# Swapping side chains in an antibody against a DUF1844 protein

The target is a DUF1844 domain-containing protein from Desulfovibrionales.

Target sequence: MSEDGQDDLKCVCSDLPQLDFGTFVLSMSSSALVHLGDVPEPESGRIVKNIPAAKQTIDILCMLESKTRGNLTDQESRLLRDMLFELRMKYVQHTD

Starting antibody Fv, with heavy (H:) and light (L:) chains each numbered sequentially: VH: EVQLQQSGPELVKPGASVKVSCKASGYNFNENFMYWVKQSHGKSLEWIGYILPFFGLTSYNQKFKGKATLTVDKSSSTAFMHLNSLTSEDSAVYYCARAESPRIGGMDYWGQGTSVTVSS VL: DIVLTQSPASLAVSLGQRATISCKASQSLKYDGDDLLNWYQQKPGQPPKLLIYAASNLGSAIPARFSGSGSGTDFTLNIHPVQEEDAATYYCQQVRGSPRTFGGGTKLEIK

Predicted starting complex, target first:
């Protein structure tokens, strides 16, 4: 009898508060907006731009869209595409 | 049934502040975008910004940064817009409006509007 | 900012005829295969009402006599046949760029 370990590789998250993909996308989007200077830094309360960090965060979300293709609910996919749309639009605004 | 009920008219003096409320019902308040739009008398519409209540995620028209502040009270499903340092140029009707997406679908439900009049 | 130029500023149309309203954008509104242009109707004393989204998609419960067409920078709202209740001001809106902007409006009157 062969033992397939694919199910054993699943994330061990059953004993923790459930991570919501939508919440994750919104958190990353907020971080990108902070880096774009559209939202104050949480700790300092100041507007501190870091355009390279904003781009990196947006690129991470782009990569996730590609890697999760076919594996998201319609609502999750729409949220991800919508936030990428907003972030790309804001990014262009800050880079002339 | 989706409904957006805004607070009543405001008559205020220059330099004052006003806080307009928009109480939402009939849909998932936290997961939908709330837009704010200004309409000066006899003029077109101007986008002020939006808030996504779940994280208080905001985006502003640069023209209104420093003038308008958008917040929510998730427990009462109410969005707020605070306008500071009012001048006669701020006299307008202000609308809240819901959108499921900032990209597709448009602002499909609107509040009735709140008239703000700044008199000298 | 993306400027939307509506024409005409006003028009008067007889019942049953066709009203045609133009909206021209200062740059392309295309994103990922969609034209990000909406149309709204506003009657005096009322909030705007969504008619058309993404250039040509009819909003919920909007009569089929309203239609949107165009792509890129040139867009059209058509109302045919025009009815009494269509007297209103019509606005286009783009959501392609930041800030989002509206056209100056087109007032439709019924002769």
């Amino acid at each position: 009898m062969s033992e397939d370990g694919q199910d054993d590789l699943k994330c061990v998250c059953s004993d923790l508060p459930q991570l919501d993909f939508g919440t994750f996308v919104l958190s990353m989007s907020s971080s990108a907006l902070v880096h774009l200077g559209d939202v104050p830094e949480p700790e300092s309360g100041r507007i501190v731009k870091n355009i390279p960090a904003a781009k990196q965060t947006i690129d991470i979300l782009c990569m996730l869209e590609s890697k999760t293709r076919g594996n998201l609910t319609d609502q999750e996919s729409r949220l991800l595409r919508d936030m990428l749309f907003e972030l790309r639009m804001k990014y262009v605004q800050h880079t002339d | 049934e989706v409904q957006l009920q805004q607070s009543g008219p405001e008559l205020v003096k220059p330099g004052a502040s006003v806080k307009v409320s928009c109480k939402a019902s009939g849909y998932n308040f936290n997961e939908n975008f709330m837009y704010w739009v200004k309409q000066s008398h006899g003029k077109s519409l101007e986008w002020i910004g939006y808030i996504l209540p779940f994280f208080g995620l905001t985006s502003y028209n640069q023209k209104f940064k420093g003038k308008a502040t958008l917040t929510v009270d998730k427990s009462s499903s109410t969005a707020f817009m605070h306008l500071n340092s009012l001048t006669s140029e701020d006299s307008a009707v202000y609308y809240c409006a819901r959108a499921e997406s900032p990209r597709i679908g448009g602002m499909d439900y609107w509040g009735q509007g709140t008239s703000v009049t700044v008199s000298s | 900012d993306i400027v939307l130029t509506q024409s005409p500023a006003s028009l008067a149309v007889s019942l049953g005829q066709r009203a045609t309203i133009s909206c021209k954008a200062s740059q392309s509104l295309k994103y990922d295969g969609d034209d990000l242009l909406n149309w709204y109707q506003q009657k005096p004393g009322q909030p705007p009402k969504l008619l058309i989204y993404a250039a040509s998609n009819l909003g919920s419960a909007i009569p089929a006599r309203f239609s949107g067409s165009g792509s890129g920078t040139d867009f059209t709202l058509n109302i045919h046949p025009v009815q009494e209740e269509d007297a209103a001001t019509y606005y286009c809106q783009q959501v392609r760029g930041s800030p989002r902007t509206f056209g100056g409006g087109t007032k439709l009157e019924i002769k």

All structures and binding effects here are predicted by computer rather than measured in a lab.

## Trial 1: H:F54K, H:P102L and L:G97S

Predicted binding with these swaps is about level with the starting design, which remains the reference.

In CDR-H2, H:Phe54 rests against the target's Thr23 and Leu26. Lysine keeps Leu26, hydrogen-bonds to Thr23 and forms a salt bridge with Asp20. In CDR-H3, H:Leu102 covers Asp82 and Glu86 as proline does, and adds a backbone hydrogen bond to Asp82. L:Ser97, like glycine, only grazes Met89. Losses elsewhere may cancel the gains: hydrogen bonds to Gln75 and Gln93 go, along with a salt bridge to Asp38.

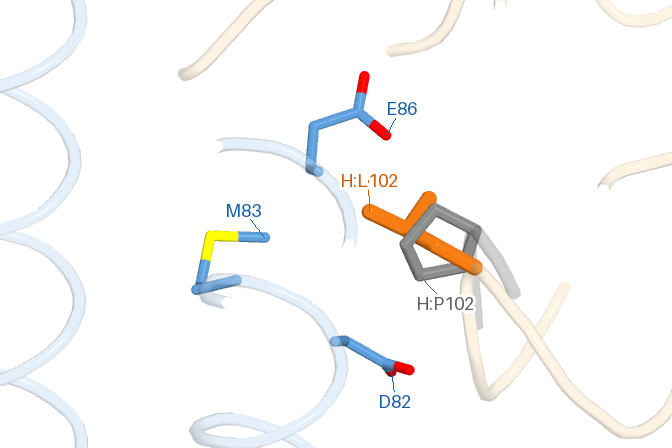
H:P102L near Asp82, Met83 and Glu86, with the old side chain in gray, the new one in orange and target residues in blue. Dashes in these pictures mark polar contacts in a single prediction; the text follows the consensus of the predictions, so the two can differ.

## Trial 2: H:S101K, H:P102V and L:V95A

The calculation gives this trio much weaker binding than the reference.

H:Ser101 normally hydrogen-bonds to Asp82, H:Pro102 lies against Asp82 and Glu86, and L:Val95 in CDR-L3 skims Phe85 and Met89. The variant cannot be placed reliably on the target, so its contacts offer no explanation and no single swap can be blamed.

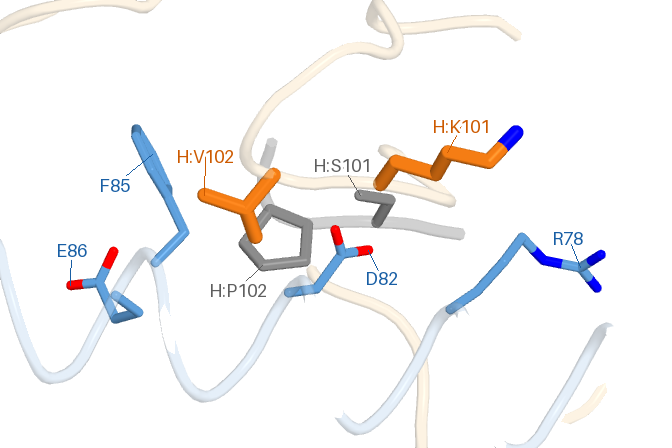
H:P102V and H:S101K beside the target's Arg78, Asp82, Phe85 and Glu86.

## Trial 3: H:T58I

With H:T58I, modelled binding holds roughly steady, and the reference stays.

Threonine and isoleucine both just brush Leu33 and Val39 from CDR-H2, probably too lightly for the extra hydrophobicity to matter. H:Leu57 picks up Ser29, while H:Glu31 loses its hydrogen bond to Gln75.

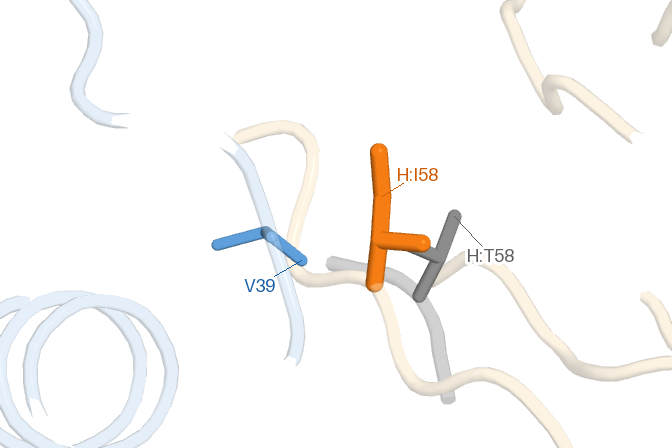
H:T58I next to the target's Val39.

## Trial 4: H:F55Y, H:L57W and H:S101T

These swaps make for a better predicted binder, and all carry forward into a new reference.

The antibody shifts on the target. H:Phe55 had leaned on Thr23 and Leu26; tyrosine hydrogen-bonds to the Leu26 backbone and spreads across Leu26, Ser30, Leu33 and Val39. H:Trp57 retains leucine's contacts with Leu33 and Met83, trading Ser30 for Val39 and Glu86. H:Thr101 preserves the hydrogen bond to Asp82 and also nestles against Arg78 and Leu79.

H:Glu31 moves from Gln75 to Thr23 and Leu26, and salt bridges to Asp38 and Asp82 disappear. Broader coverage of a largely hydrophobic patch plausibly outweighs those losses, though the swaps share the credit.

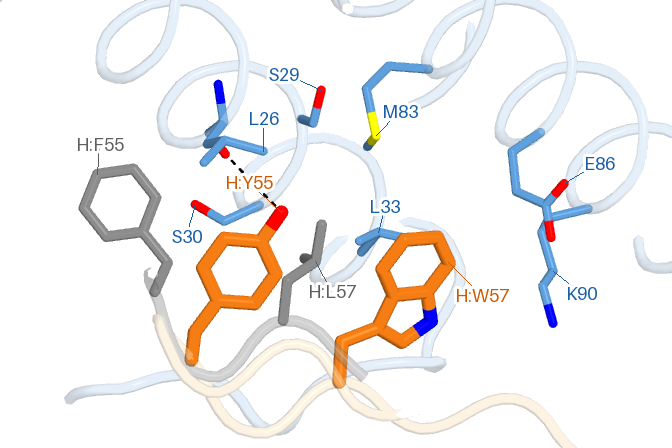
H:L57W and H:F55Y with the target's Leu26, Ser29, Ser30, Leu33, Met83, Glu86 and Lys90.

## Trial 5: H:F33I

When it comes to H:F33I, predicted binding gets much worse.

In the reference, this CDR-H1 phenylalanine presses against Met83. Isoleucine keeps no lasting contact with the target. Both are hydrophobic, so the likely issue is shape: a short, branched side chain cannot reach as far as an aromatic ring.

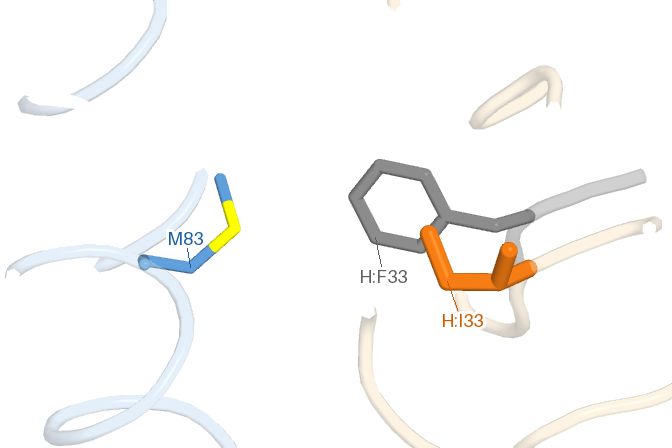
H:F33I beside the target's Met83.

## Trial 6: H:E100T, H:P102W and L:S98Y

Binding after these swaps is computed to be far weaker.

The reference has H:Glu100 salt-bridged to Arg78, H:Pro102 tucked against Asp82, Met83 and Glu86, and L:Ser98 at the edge of Gln93. No trustworthy arrangement emerges for the variant. Losing the charge pair or crowding the interface with large rings could be responsible, but both are guesses.

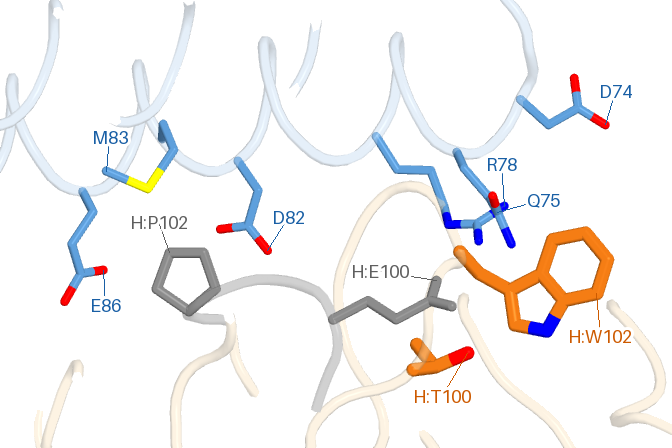
H:P102W and H:E100T laid onto the earlier design's pose, with the target's Asp74, Gln75, Arg78, Asp82, Met83 and Glu86.

## Trial 7: H:E31D

The predicted result for H:E31D is a loss relative to the reference.

H:Glu31, in CDR-H1, hydrogen-bonds to Thr23 and touches Leu26, despite sitting near the similarly charged Asp20. Aspartate has the same charge but is one carbon shorter, and it hardly reaches Thr23 or Leu26. Length appears to be what counts.

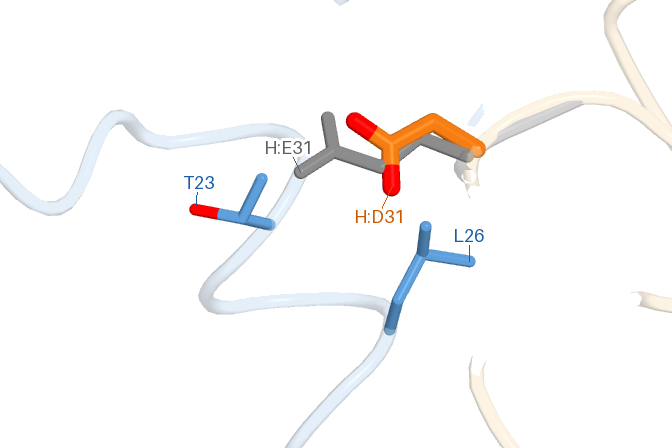
H:E31D near the target's Thr23 and Leu26.

## Trial 8: H:Y50H, H:P102L, H:I104T and L:L36N

For this set, the computed outcome is much weaker binding.

H:Tyr50 had hydrogen-bonded to Glu86, H:Ile104 had met Asp82 through both packing and a backbone hydrogen bond, and L:Leu36 had rested on Phe85. Their smaller, more polar replacements all fall out of stable contact. H:Leu102 bonds to Asp82 through its backbone and keeps Glu86, but gives up Met83.

The pose moves too, pulling H:Glu31 and H:Phe33 from their partners. New H:Trp57 contacts with Leu26, Ser29 and Ser30 apparently cannot make up for so many lost anchors.

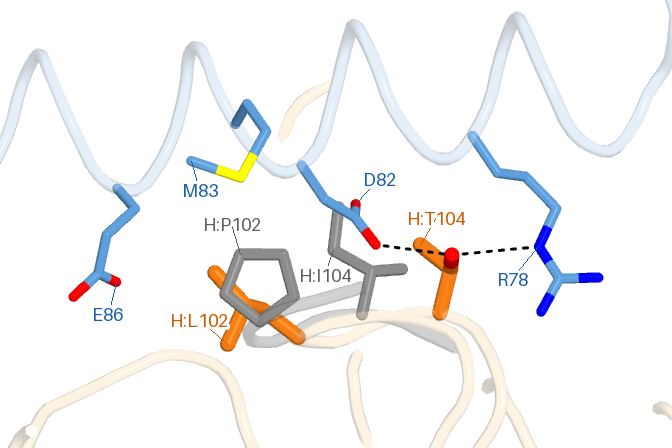
H:P102L and H:I104T with the target's Arg78, Asp82, Met83 and Glu86.

## Trial 9: H:F54K, L:Y31K and L:V95R

Modelled binding deteriorates sharply with these swaps.

H:Lys54 only skims Thr23, where phenylalanine sat snugly, and the Asp20 salt bridge from trial 1 does not appear in this background. In CDR-L1, L:Lys31 still touches Phe85 but loses tyrosine's hydrogen bond to Arg88, a residue a positive charge would tend to repel. L:Arg95 drops valine's faint contact with Phe85. H:Ile104 gains Arg78, yet the added positive side chains find no acidic partners, which may explain the decline.

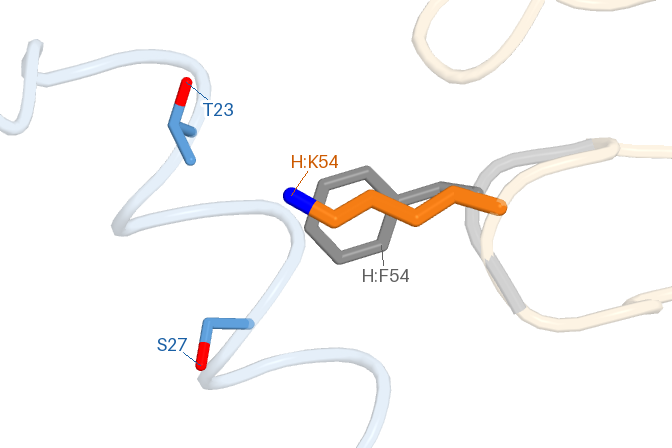
H:F54K near the target's Thr23 and Ser27.

## Trial 10: H:W57V, H:E100N and L:R96V

This combination makes for a far worse binder in the prediction.

H:Trp57 spans Leu33, Val39, Met83 and Glu86, whereas valine merely brushes Leu33, Val39 and Lys90. Neutral H:Asn100 cannot keep glutamate's salt bridge to Arg78. L:Val96 scarcely meets Phe85, which the longer arginine lay against. Each swap thins the interface, so all may contribute.

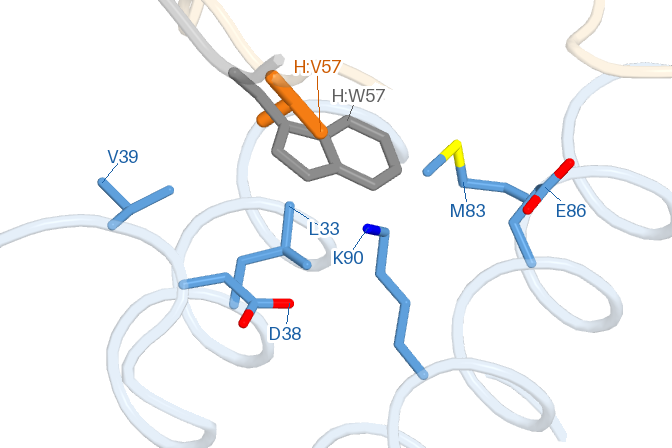
H:W57V with the target's Leu33, Asp38, Val39, Met83, Glu86 and Lys90.

## Trial 11: H:F33Y, H:L52Y, H:F54Q and H:P102L

With these swaps, predicted binding gets better, and all join the reference.

The antibody settles into a different pose. H:Tyr33 remains aromatic but moves from Met83 to Asp82, where it adds a hydrogen bond. H:Tyr52 replaces a marginal Leu26 contact with packing against Leu79 and a hydrogen bond to Gln75. H:Gln54 leaves Thr23 and also bonds to Gln75. H:Leu102 lies along Asp82, Phe85 and Glu86, with a backbone hydrogen bond to Asp82 that may benefit from the amide hydrogen proline lacks.

Meanwhile, H:Tyr55 leaves Ser30 and bonds to Asp20, and H:Glu31 returns to Gln75. The new polar network is a plausible source of the gain. H:P102L also featured in level and losing variants, so it cannot be credited alone.

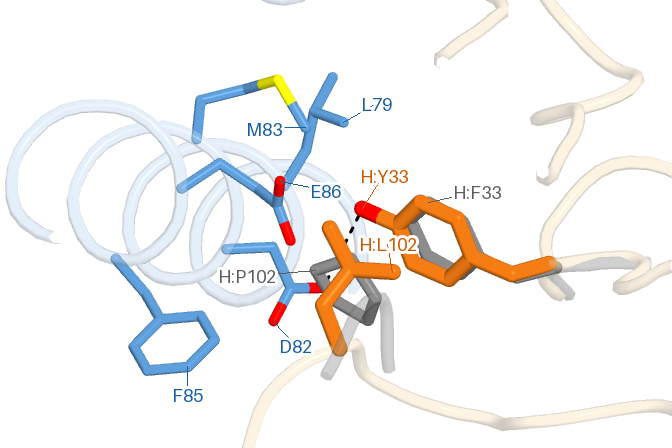
H:P102L and H:F33Y, with the old binder laid onto the new pose, beside the target's Leu79, Asp82, Met83, Phe85 and Glu86.

## Trial 12: H:I104H

Binding after H:I104H is expected to be stronger, and this variant becomes the reference.

In the current pose, neither isoleucine nor histidine stays in touch with the target, so contacts do not explain the gain. An indirect effect on the shape of CDR-H3 is possible.

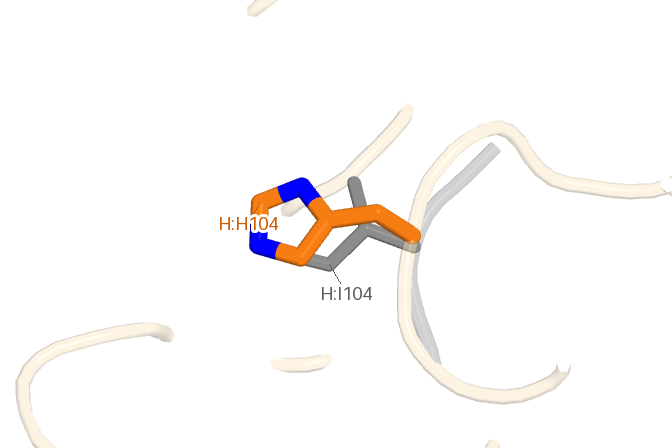
H:I104H, with no target residue close enough to be drawn.

## Trial 13: H:W57S

For H:W57S, the prediction is a loss against the reference.

Tryptophan now covers Leu26, Ser29, Ser30, Leu33 and Met83, while serine keeps only Leu26. This lone swap suggests that the patch rewards a broad hydrophobic side chain, in line with trials 4 and 10.

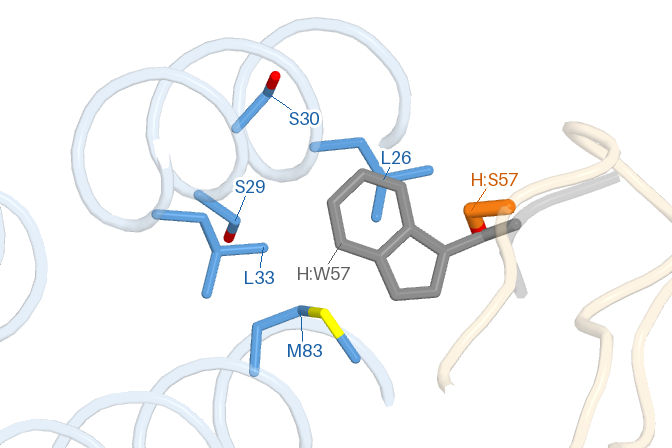
H:W57S with the target's Leu26, Ser29, Ser30, Leu33 and Met83.

## Trial 14: H:Y33W, H:Q54K and H:Y55F

Computed binding for this trio is weaker.

H:Trp33 preserves the Asp82 hydrogen bond and adds Leu79 and Met83. H:Lys54 bonds to Gln75, which glutamine only grazes in the current reference. H:Phe55 matches tyrosine's packing against Asp20, Gly22, Thr23, Leu26 and Leu79 but has no hydroxyl to bond with Asp20. H:Trp57 trades its packing against Ser29 and Ser30 for a hydrogen bond to Ser30. The missing hydroxyl is a suspect, though these mixed changes do not settle it.

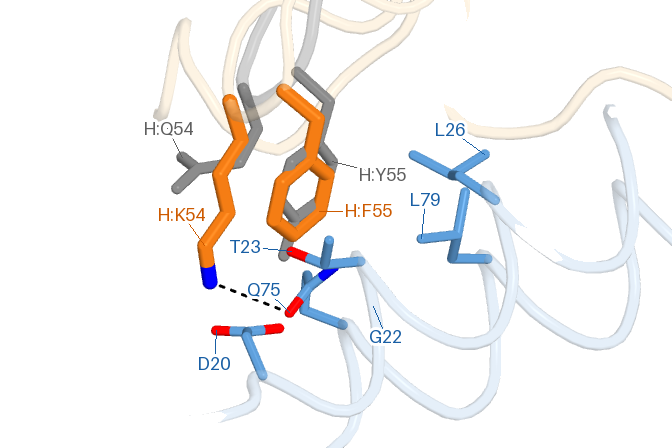
H:Y55F and H:Q54K with the target's Asp20, Gly22, Thr23, Leu26, Gln75 and Leu79.

## Trial 15: H:Y55P, H:S59A, H:L102Y and H:R103L

Predicted binding falls steeply with these swaps.

They replace H:Tyr55 at Asp20 and its neighbors, H:Ser59 on the fringe of Glu86, H:Leu102 at Asp82 and Glu86, and H:Arg103 against Phe85. The modelled complex is too uncertain to show new contacts. Proline might distort CDR-H2, and tyrosine might crowd CDR-H3, but neither is tested alone.

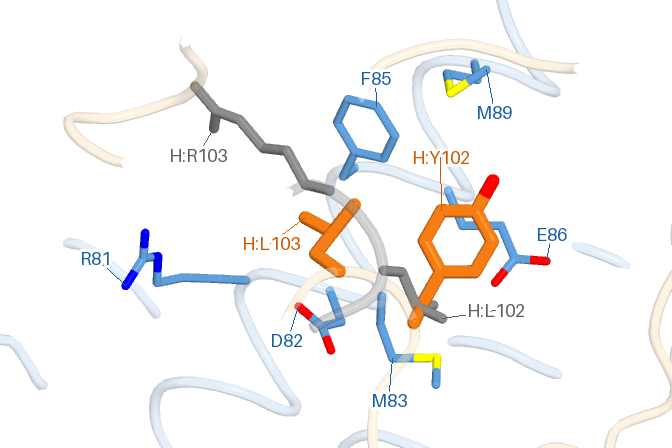
H:L102Y and H:R103L with the target's Arg81, Asp82, Met83, Phe85, Glu86 and Met89.

## The resulting antibody

The best design comes from trial 12 and carries H:F33Y, H:L52Y, H:F54Q, H:F55Y, H:L57W, H:S101T, H:P102L and H:I104H. It is predicted to bind far better than the start, with a confidently modelled interface.

Final sequence: VH: EVQLQQSGPELVKPGASVKVSCKASGYNFNENYMYWVKQSHGKSLEWIGYIYPQYGWTSYNQKFKGKATLTVDKSSSTAFMHLNSLTSEDSAVYYCARAETLRHGGMDYWGQGTSVTVSS VL: DIVLTQSPASLAVSLGQRATISCKASQSLKYDGDDLLNWYQQKPGQPPKLLIYAASNLGSAIPARFSGSGSGTDFTLNIHPVQEEDAATYYCQQVRGSPRTFGGGTKLEIK

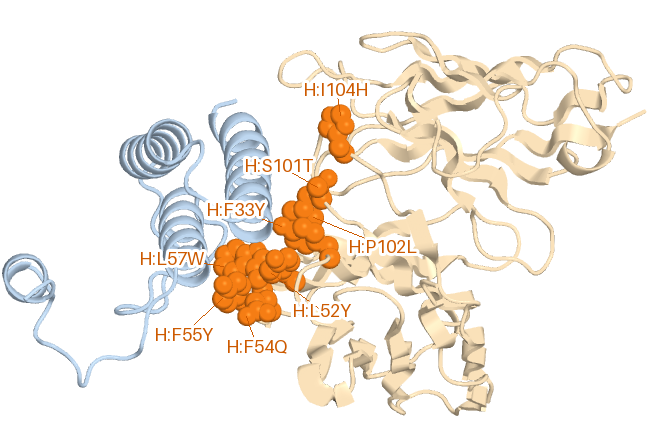
The whole final complex, with the target in pale blue, the binder in pale orange and side chains that differ from the start as orange spheres.

## What this target wants

The predictions favor large aromatics in CDR-H2: H:Trp57 over the patch formed by Leu26, Leu33 and Met83, and H:Tyr55 between Asp20 and Leu79. Tyrosines that both pack and hydrogen-bond recur, with H:Tyr33 at Asp82, H:Tyr50 at Glu86, H:Tyr52 at Gln75 and Leu79, and L:Tyr31 at Phe85 and Arg88.

The favored design also sets H:Leu102 against Asp82 and Glu86, and pairs Glu86 with the positive L:Arg100. H:Arg103 and L:Leu36 cover Phe85, and L:Ser98 meets Met89 and Gln93. Histidine at H:104 is preferred to isoleucine for reasons that remain unclear.

The clearest things to avoid, each predicted from a lone swap, are shortening H:Glu31, removing the ring at H:33 and shrinking H:Trp57. Combined swaps give more tentative warnings against large rings at H:102, neutralizing H:Glu100 and adding positive charge near Phe85 and Arg88.